How do you grip a surface that is both greasy and acidic? That is the problem at this largely helical site on the ribonuclease VapC, where aromatic and aliphatic side chains lie among aspartates and glutamates. Burying the first kind is usually favorable, while stripping water from the second has a cost.

Here is the target: MILDTNYLIDLFSGKSRAHEKAEDLQRNQEIQRVPVPVLSELEYGAEWVLDEHERRRIRNLSRMYSITRLDEEMAIRAGQLLARADGSAGSETGPDMIDALVASVAETVDERVVTDNVTDFERLGVSVESF

We start from this antibody Fv: VH: DVQLQESGPSLVKPSQTLSLTCSVTGDTRSSRHWSWIRKFPGNRLEYMGYVSYDGSTYYNPSLKSRISITRDTSKNQYYLDLNSVTTEDTATYYCANTGFSYWGQGTLVTVSA VL: DIVLTQSPATLSVTPGNSVSLSCRASQSVKPWLHWYQQKSHESPRLLIKAASTRLSGIPSRFSGSGSGTDFTLSINSVETEDFGMYFCQQLRQLPFTFGGGTKLEIK

Structure prediction before any mutation:
């Protein structure tokens, strides 16, 4: 399972739906991966939006989850996925490059993305685990 | 908890410099940026800029080079200077913490001849 | 700059009814959107951070939702203390722009 930014934000803020999903993933012994682009997005929030408690949880992500690096092939694939998604929806109302990078990781490892943004990830052509 | 309070003159003449102080008390260890925001008489809010704990700044391009935001870390005070004011700068001025969960009470500044 | 368009500009409601306030962004800002309440002669009060996270002390009748460019603040069973101005703010890109506001008033 590939963990997206909004799932982790909701989990760290104590939202019941995210917490229930986390329990399901653990009960099913799912491998839970955090792609490196998600770390970038979380750190942006830590700078401007998130409190110190949430910041500490972000710093501890690697103790809880497998951090998945981005390679050249994934970066190239993200550009292809985004370009195809933009062609159908326009540049102002669809997935962004971070979403596309997350999707390329999910595609490469053949895993589902845990997110509440089902539409954008389906446009990128990857399977979604909604919460 | 953090408490913020704006202070300064309530009346400024055109072409002068508007100078305000934000005084901060409480636990500031989690705050990195201190922002200034203003609200015009028509209820439009404008983000003006920030100063960070390390002294770095951001200024809204709409204010061009008229704005300066500075700090005195020993006093836990943050300062807004807005140069060459006109009547269009009449607004209520607020300071806020990094997460915008704490705001000062606001201070109305009228620019009038 | 990212433009936030709030609608409606004014919303008249009878206490006890539920309402939804809209904020639409000119480009994606998810999840970095805040909702504020501001009553007359008061400073803005942060209700919802990061699109959907209610701050401590905010009544559970307030909730935020939305994705991409379209965001909603919902108030279940409006109370008389809820009347006032509501603003959205994006924190995706400097300058951190605000919406024009929605006035919630008694019908």
């Amino acid at each position: 399972m590939i963990l997206d930014t909004n799932y982790l934000i909701d989990l760290f803020s104590g939202k019941s739906r995210a917490h229930e999903k986390a329990e399901d993933l653990q009960r099913n012994q799912e491998i839970q991966r955090v792609p490196v682009p998600v770390l970038s997005e979380l750190e942006y929030g830590a700078e401007w939006v998130l409190d110190e408690h949430e910041r500490r949880r972000i710093r501890n992500l690697s103790r809880m989850y497998s951090i998945t690096r981005l390679d050249e092939e994934m970066a190239i694939r993200a550009g292809q996925l985004l370009a195809r998604a933009d062609g159908s929806a326009g540049s102002e109302t669809g997935p962004d490059m971070i979403d596309a990078l997350v999707a390329s990781v999910a595609e490469t490892v053949d895993e589902r993305v845990v997110t509440d943004n089902v539409t954008d990830f389906e446009r990128l052509g990857v399977s979604v685990e909604s919460f | 908890d953090v408490q913020l309070q704006e202070s300064g003159p309530s009346l400024v003449k055109p072409s002068q410099t508007l100078s305000l102080t934000c005084s901060v008390t409480g636990d500031t260890r989690s705050s990195r940026h201190w922002s200034w925001i203003r609200k015009f008489p028509g209820n439009r809010l404008e983000y003006m800029g920030y100063v960070s704990y390390d002294g770095s700044t951001y200024y809204n391009p709409s204010l061009k080079s008229r704005i300066s935001i500075t700090r005195d870390t020993s006093k836990n005070q943050y300062y807004l200077d807005l140069n060459s004011v006109t009547t269009e700068d009449t607004a209520t001025y607020y300071c806020a913490n990094t997460g915008f969960s704490y705001w000062g009470q606001g201070t109305l500044v009228t620019v009038s001849a | 700059d990212i433009v936030l368009t709030q609608s409606p500009a004014t919303l008249s409601v009878t206490p006890g009814n539920s309402v939804s306030l809209s904020c639409r962004a000119s480009q994606s800002v998810k999840p970095w959107l805040h909702w504020y309440q501001q009553k007359s002669h008061e400073s803005p009060r942060l209700l919802i951070k990061a699109a959907s996270t209610r701050l401590s002390g905010i009544p559970s009748r307030f909730s935020g939702s939305g994705s991409g460019t379209d965001f909603t603040l919902s108030i279940n069973s409006v109370e008389t203390e809820d009347f006032g101005m509501y603003f959205c703010q994006q924190l995706r890109q400097l300058p951190f722009t605000f919406g024009g506001g929605t006035k919630l008033e008694i019908k």

H: and L: mark the antibody's heavy and light chains, each numbered sequentially, and target residues have no prefix. Every structure and outcome here comes from computing and assessing a model of the interface, not from measurement. Each variant is built on the best design so far, which we call the reference.

## Variant 1: H:Y50F + L:L91R

H:Y50, in CDR-H2, rests against W48. L:L91, in CDR-L3, touches V49 and hydrogen bonds to Y44 through its backbone. This variant is predicted to be a weaker binder than the reference. It gives no reliable pose, so we can only infer that a charge suits the leucine's nonpolar surroundings poorly.

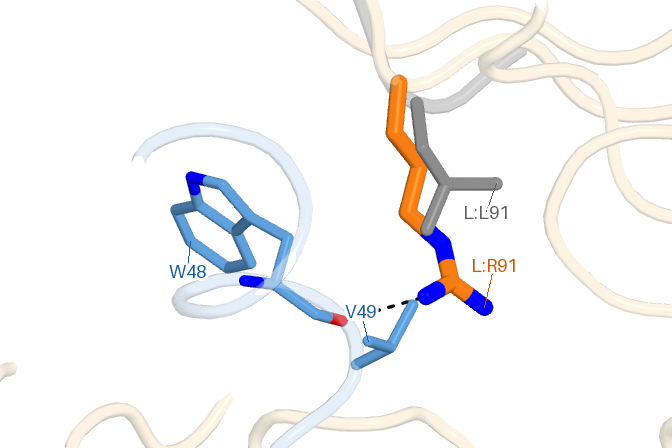
L:L91R beside W48 and V49, with the old side chain gray, the new one orange and target residues blue. Each close-up shows one of several predicted models, with close polar atoms joined by dashes; some don't hold up in repeat predictions, and the text doesn't count them.

## Variant 2: L:H34Y + L:L91G

L:H34, in CDR-L1, and L:L91 both lie against V49. The predicted call is sharply reduced binding, and the model cannot place the antibody with confidence. Glycine may leave a cavity, tyrosine may crowd V49, or both.

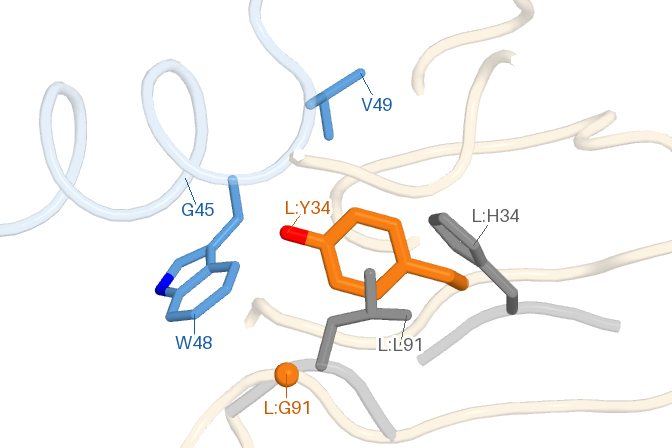
L:L91G and L:H34Y near G45, W48 and V49.

## Variant 3: H:T98S + L:K30R

H:T98, in CDR-H3, contacts W48, while L:K30, in CDR-L1, only grazes E41 and N117. Against VapC, the pair has essentially no computed effect. The arginine forms salt bridges with D4 and D116 and meets N6 and N117, but the serine loosens the contact with W48. Gain and loss may cancel, and we keep the reference.

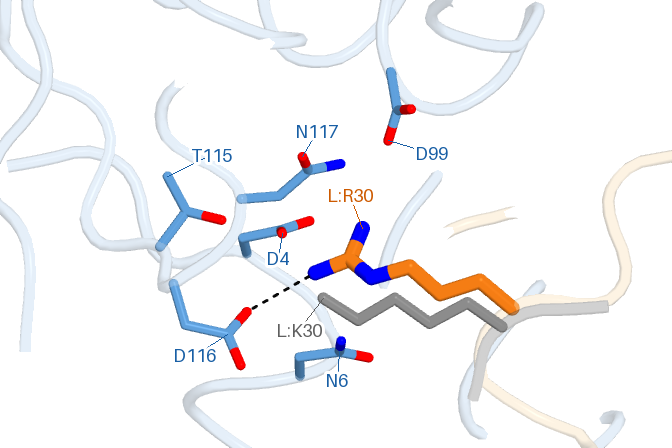
L:K30R with D4, N6, D116 and N117.

## Variant 4: L:W32S

This CDR-L1 tryptophan spreads across I9, E41, Y44, G45 and V49. Set against the reference, the serine variant is predicted to be far worse, with no dependable pose. A lone substitution lets us assign the loss to this position. Presumably a small polar side chain cannot replace the broad surface of the indole ring.

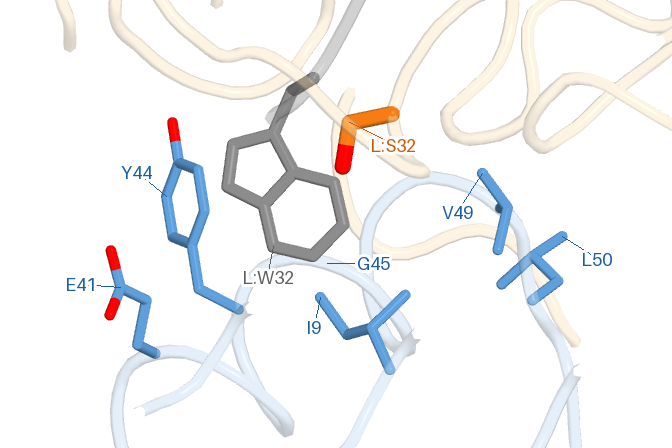
L:W32S among I9, E41, Y44, G45 and V49.

## Variant 5: H:S30A + L:T53D

H:S30, in CDR-H1, makes a backbone hydrogen bond to R55, and L:T53, in CDR-L2, brushes S13 and K15. Modelled binding comes out about equal to the reference. The alanine loses that bond, and the aspartate settles against S13 but near the like charge of E54. L:P31 gains contact with I9, while L:S52 drops a hydrogen bond to K15. These small trades seem to balance.

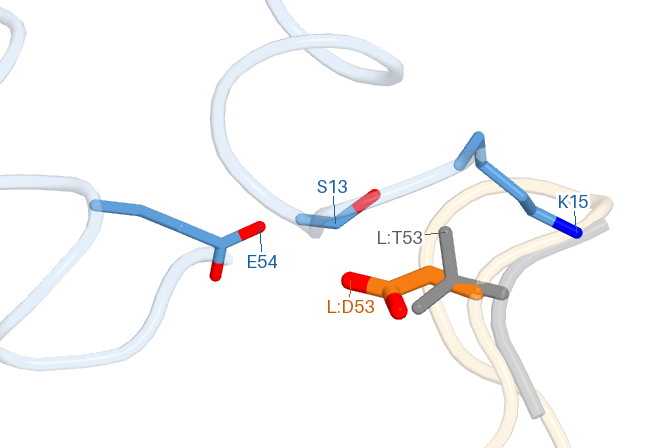
L:T53D beside S13, K15 and E54.

## Variant 6: L:K49A + L:L91R

L:K49 is a framework residue that forms salt bridges with D51 and E54, and L:L91 is our leucine on V49. Predicted recognition of VapC is far poorer than in the reference, and no trustworthy pose emerges. The drop exceeds that of variant 1, which shares L:L91R, so losing the salt bridges may add to the damage.

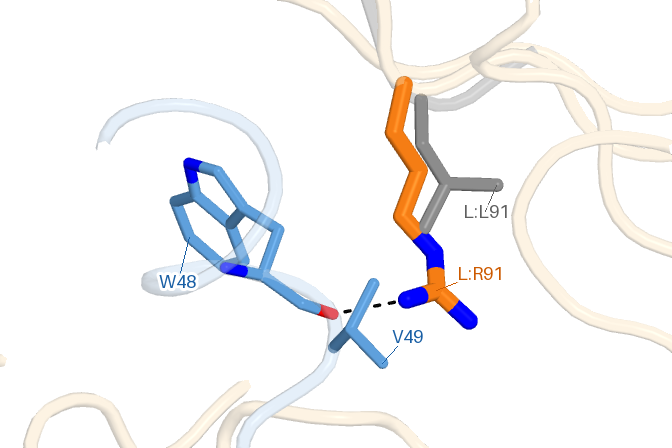
L:L91R next to W48 and V49.

## Variant 7: H:F100I + L:Q93F

H:F100, in CDR-H3, only skims W48, as L:Q93, in CDR-L3, does Y44. This variant is predicted to bind much as the reference does. The isoleucine makes no lasting contact, and the new phenylalanine still hardly reaches Y44. Elsewhere L:K30 picks up E41 and D96, and L:T53 meets S13, without evident benefit.

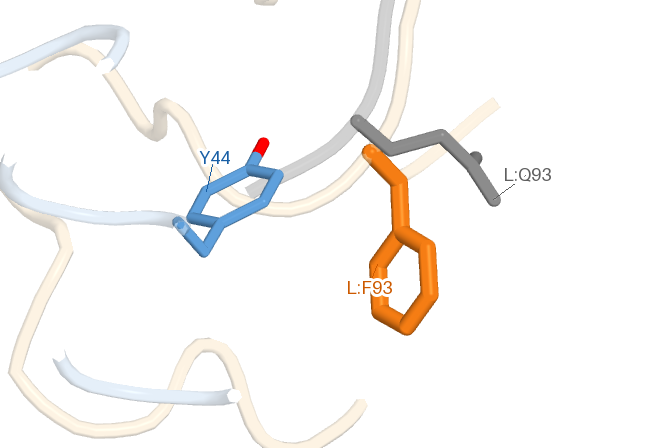
L:Q93F near Y44.

## Variant 8: H:S35T + L:L91K

H:S35, in CDR-H1, lies at the fringe of W48, and L:L91 covers V49. The prediction is a large reduction in binding. Without a credible pose we cannot read contacts, but serine to threonine is a modest change, so a charge beside V49 is the likelier cause.

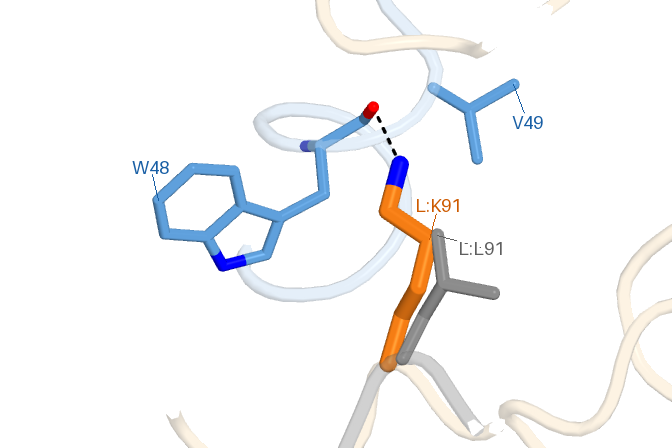
L:L91K with W48 and V49.

## Variant 9: H:G99L + L:K49N

H:G99, in CDR-H3, scarcely meets W48, while L:K49 pairs with D51 and E54. For this target, the combination computes as roughly neutral. The leucine lies along W48, V49, L50 and D51, and the asparagine trades the salt bridges for a hydrogen bond to the V49 backbone. H:R32 also reaches the backbone of A46 and E47. The new contacts may offset the lost charge pairs. Our reference is still the starting design.

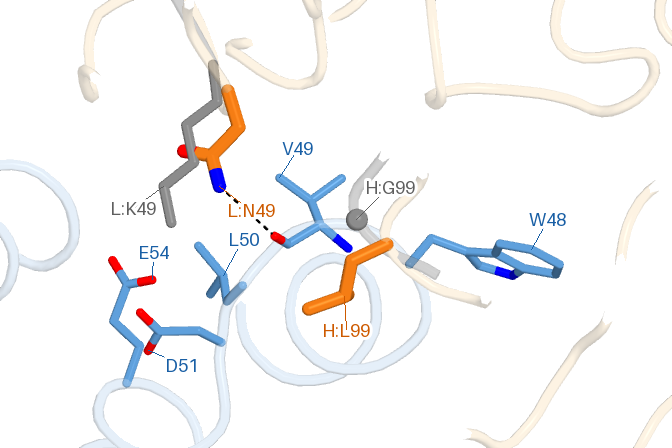
H:G99L and L:K49N along W48, V49, L50, D51 and E54.

## Variant 10: H:Y50F + L:S52R

H:Y50 sits on W48, and L:S52, in CDR-L2, hydrogen bonds to K15 through both side chain and backbone. Compared with the reference, this variant is predicted to be better, and we carry both substitutions forward.

The phenylalanine keeps the W48 contact. The arginine keeps the backbone bond and adds salt bridges to D10 and D116, while L:K30 and L:T53 gain the contacts we saw in variant 7. Pairing a long, positive side chain with those carboxylates is a plausible explanation, although neither substitution is tested alone.

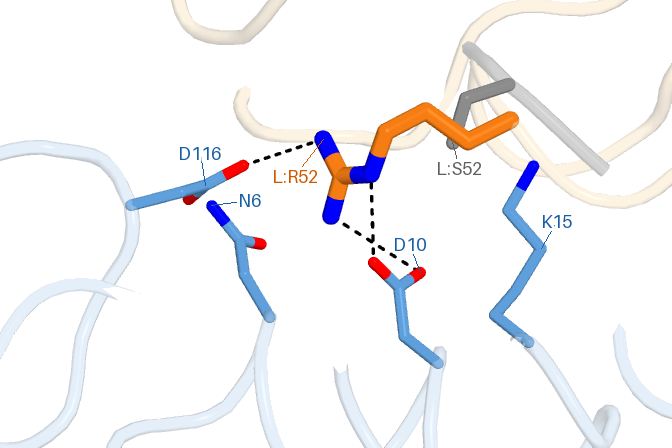
L:S52R with N6, D10, K15 and D116.

## Variant 11: L:P31I + L:W32E

In CDR-L1, L:P31 lightly touches N6 and I9, and L:W32 covers the patch around Y44 and G45. Predicted binding comes out far weaker than for the reference, with no settled pose. As in variant 4, the indole is gone, and here its replacement probably also brings a negative charge near E41.

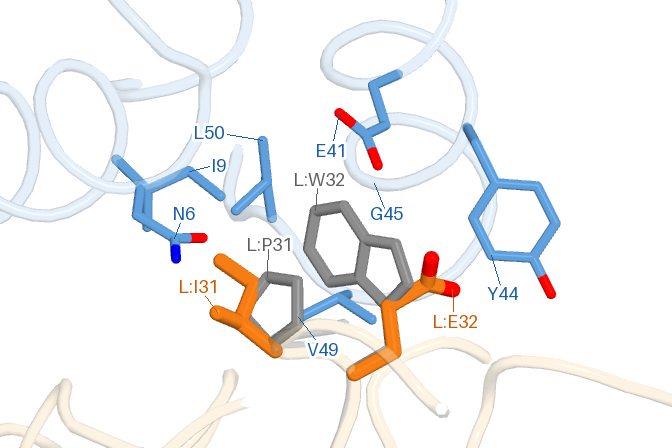
L:W32E and L:P31I laid onto the earlier design's pose, near N6, I9, E41, Y44 and V49.

## Variant 12: H:H33Y + H:F50Y

H:H33, in CDR-H1, hydrogen bonds to E47 and, like H:F50, leans on W48. Modelled recognition is about equal to that of the reference. Both tyrosines contact W48 and H:Y33 preserves the bond to E47, though H:T98 slips off W48. The rings appear to do similar jobs, which also hints that the hydroxyl at H:50 matters little. We keep the reference.

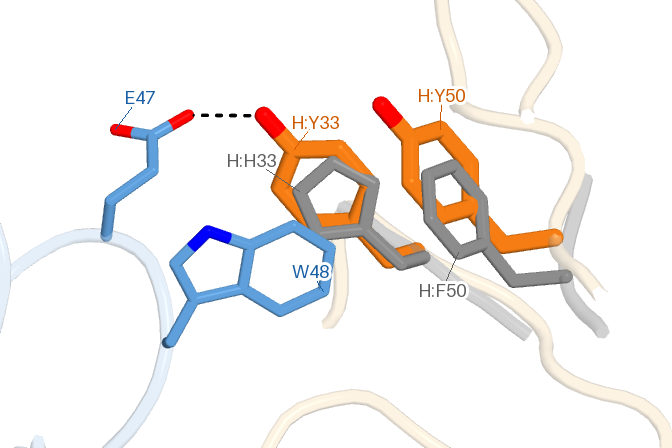
H:H33Y and H:F50Y beside E47 and W48.

## Variant 13: H:T98R + L:L91Y

H:T98 and L:L91 touch the neighbors W48 and V49, respectively. This variant is expected to be a much weaker binder than the reference, and its pose is uncertain. Both new side chains are bulkier, so either may overfill the center of the interface.

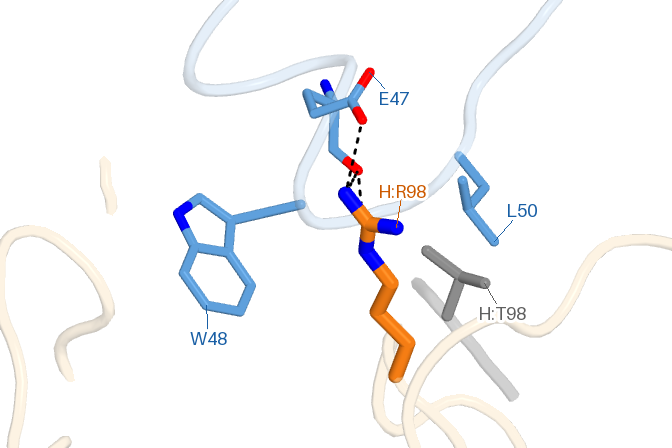
H:T98R near E47, W48 and L50.

## Variant 14: H:S30H + H:G99N

In the current reference, H:S30 only grazes R55, and H:G99 only grazes W48. The predicted call is enhanced binding, making this our new reference. The histidine rests on E52 and the asparagine on V49. H:R32 gains a hydrogen bond to the A46 backbone, while H:T98 eases away from W48. Larger side chains probably fill unused space, but we cannot divide the credit between them.

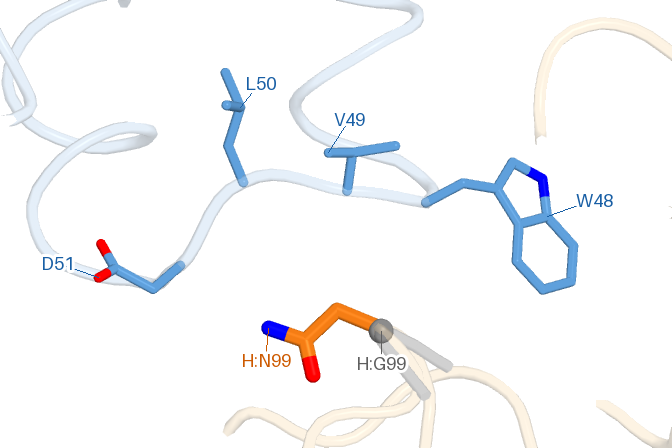
H:G99N with W48, V49, L50 and D51.

## Variant 15: H:T98V + L:K49V

H:T98 now just brushes E47 and W48, while L:K49 still bridges D51 and E54. Against VapC, the pair is computed to be unfavorable. H:V98 gains contact with W48 as H:F100 loses it, and L:V49 hardly reaches the target's V49. The lost salt bridges seem to go uncompensated here, in contrast to variant 9.

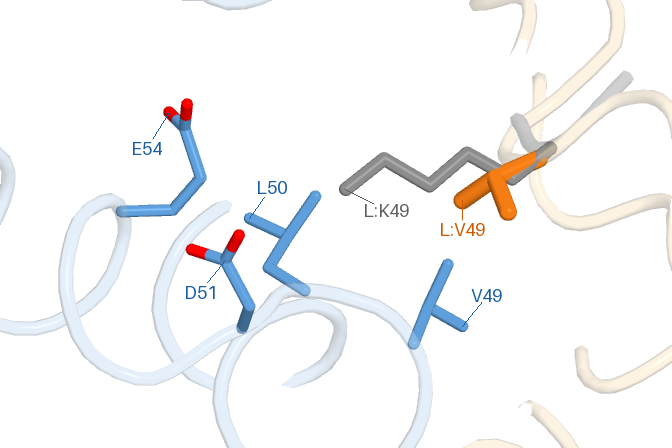
L:K49V near the target's V49, L50, D51 and E54.

## Variant 16: L:P31R

This proline makes only glancing contact with N6 and I9. Set against the reference, the arginine variant is predicted to be better, and it becomes the reference. The new side chain lies along N6 and I9, hydrogen bonds to the N6 backbone and forms a salt bridge with D10. This gain belongs to one substitution, probably because arginine offers both a nonpolar stem for packing and a charged tip for the carboxylate.

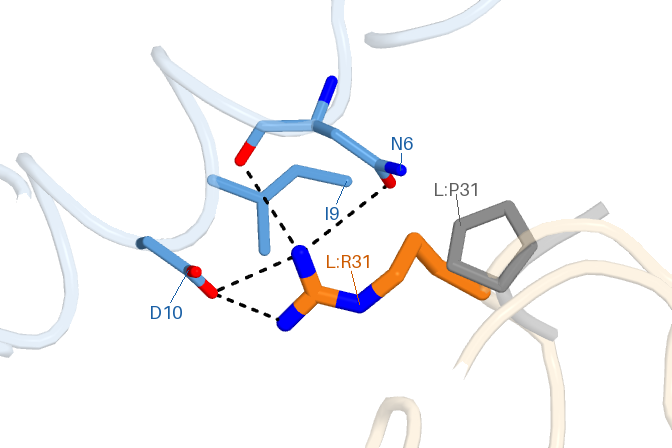
L:P31R with N6, I9 and D10.

## Variant 17: H:R32Y + L:R52A

H:R32, in CDR-H1, forms a salt bridge with E47 and hydrogen bonds to the backbone of A46 and E47, although it sits near the positive R55. L:R52 pairs with D10 and D116. Predicted recognition is poorer than in the reference. The tyrosine rests against R55, and the alanine keeps only the backbone bond to K15. Relieving the repulsion, even with a new hydrogen bond from H:H30 to E52, apparently does not repay the lost salt bridges.

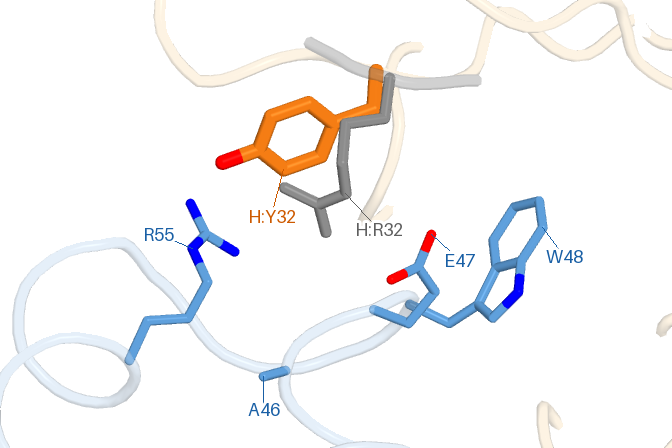
H:R32Y among A46, E47, W48 and R55.

## What the predictions favor

The best design is variant 16, which carries H:S30H + H:Y50F + H:G99N + L:P31R + L:S52R. It is predicted to bind far better than the start, with a confidently modelled interface.

Here is its sequence: VH: DVQLQESGPSLVKPSQTLSLTCSVTGDTRHSRHWSWIRKFPGNRLEYMGFVSYDGSTYYNPSLKSRISITRDTSKNQYYLDLNSVTTEDTATYYCANTNFSYWGQGTLVTVSA VL: DIVLTQSPATLSVTPGNSVSLSCRASQSVKRWLHWYQQKSHESPRLLIKAARTRLSGIPSRFSGSGSGTDFTLSINSVETEDFGMYFCQQLRQLPFTFGGGTKLEIK

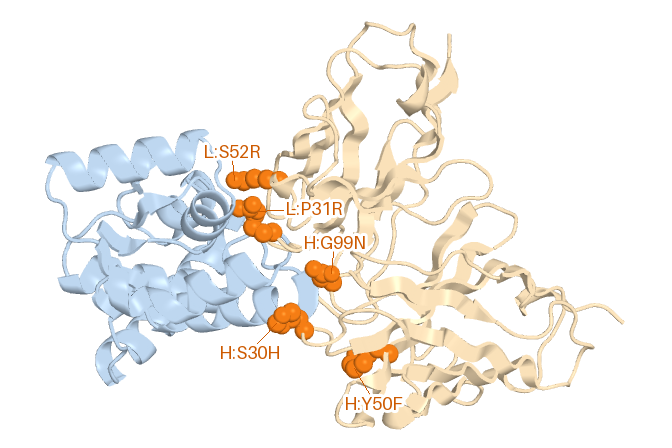
The final complex, with VapC pale blue, the antibody pale orange and side chains that differ from the start as orange spheres.

At the center, the predictions favor a close, largely nonpolar fit around Y44, W48 and V49. Keep tryptophan at L:32 and leucine at L:91, bearing in mind that every loss involving the leucine comes with a second substitution. Keep rings at H:33 and H:50, where tyrosines are tolerated. L:F96 and H:F100 complete the cover of W48, and L:H34 adds to that of V49.

Around this center, they favor positive side chains that reach carboxylates: arginine at L:31 for D10, the clearest single gain, and, on evidence from paired substitutions, L:R52 for D10 and D116, L:K49 for D51 and E54, and H:R32 for E47. Histidine at H:30 and asparagine at H:99 are favored together, adding contact where small residues offer little.

Avoid a small or acidic residue at L:32, and charge, glycine or a bulky ring at L:91. Avoid giving up salt bridges without replacing their contribution, but do not assume that a new one always improves predicted binding.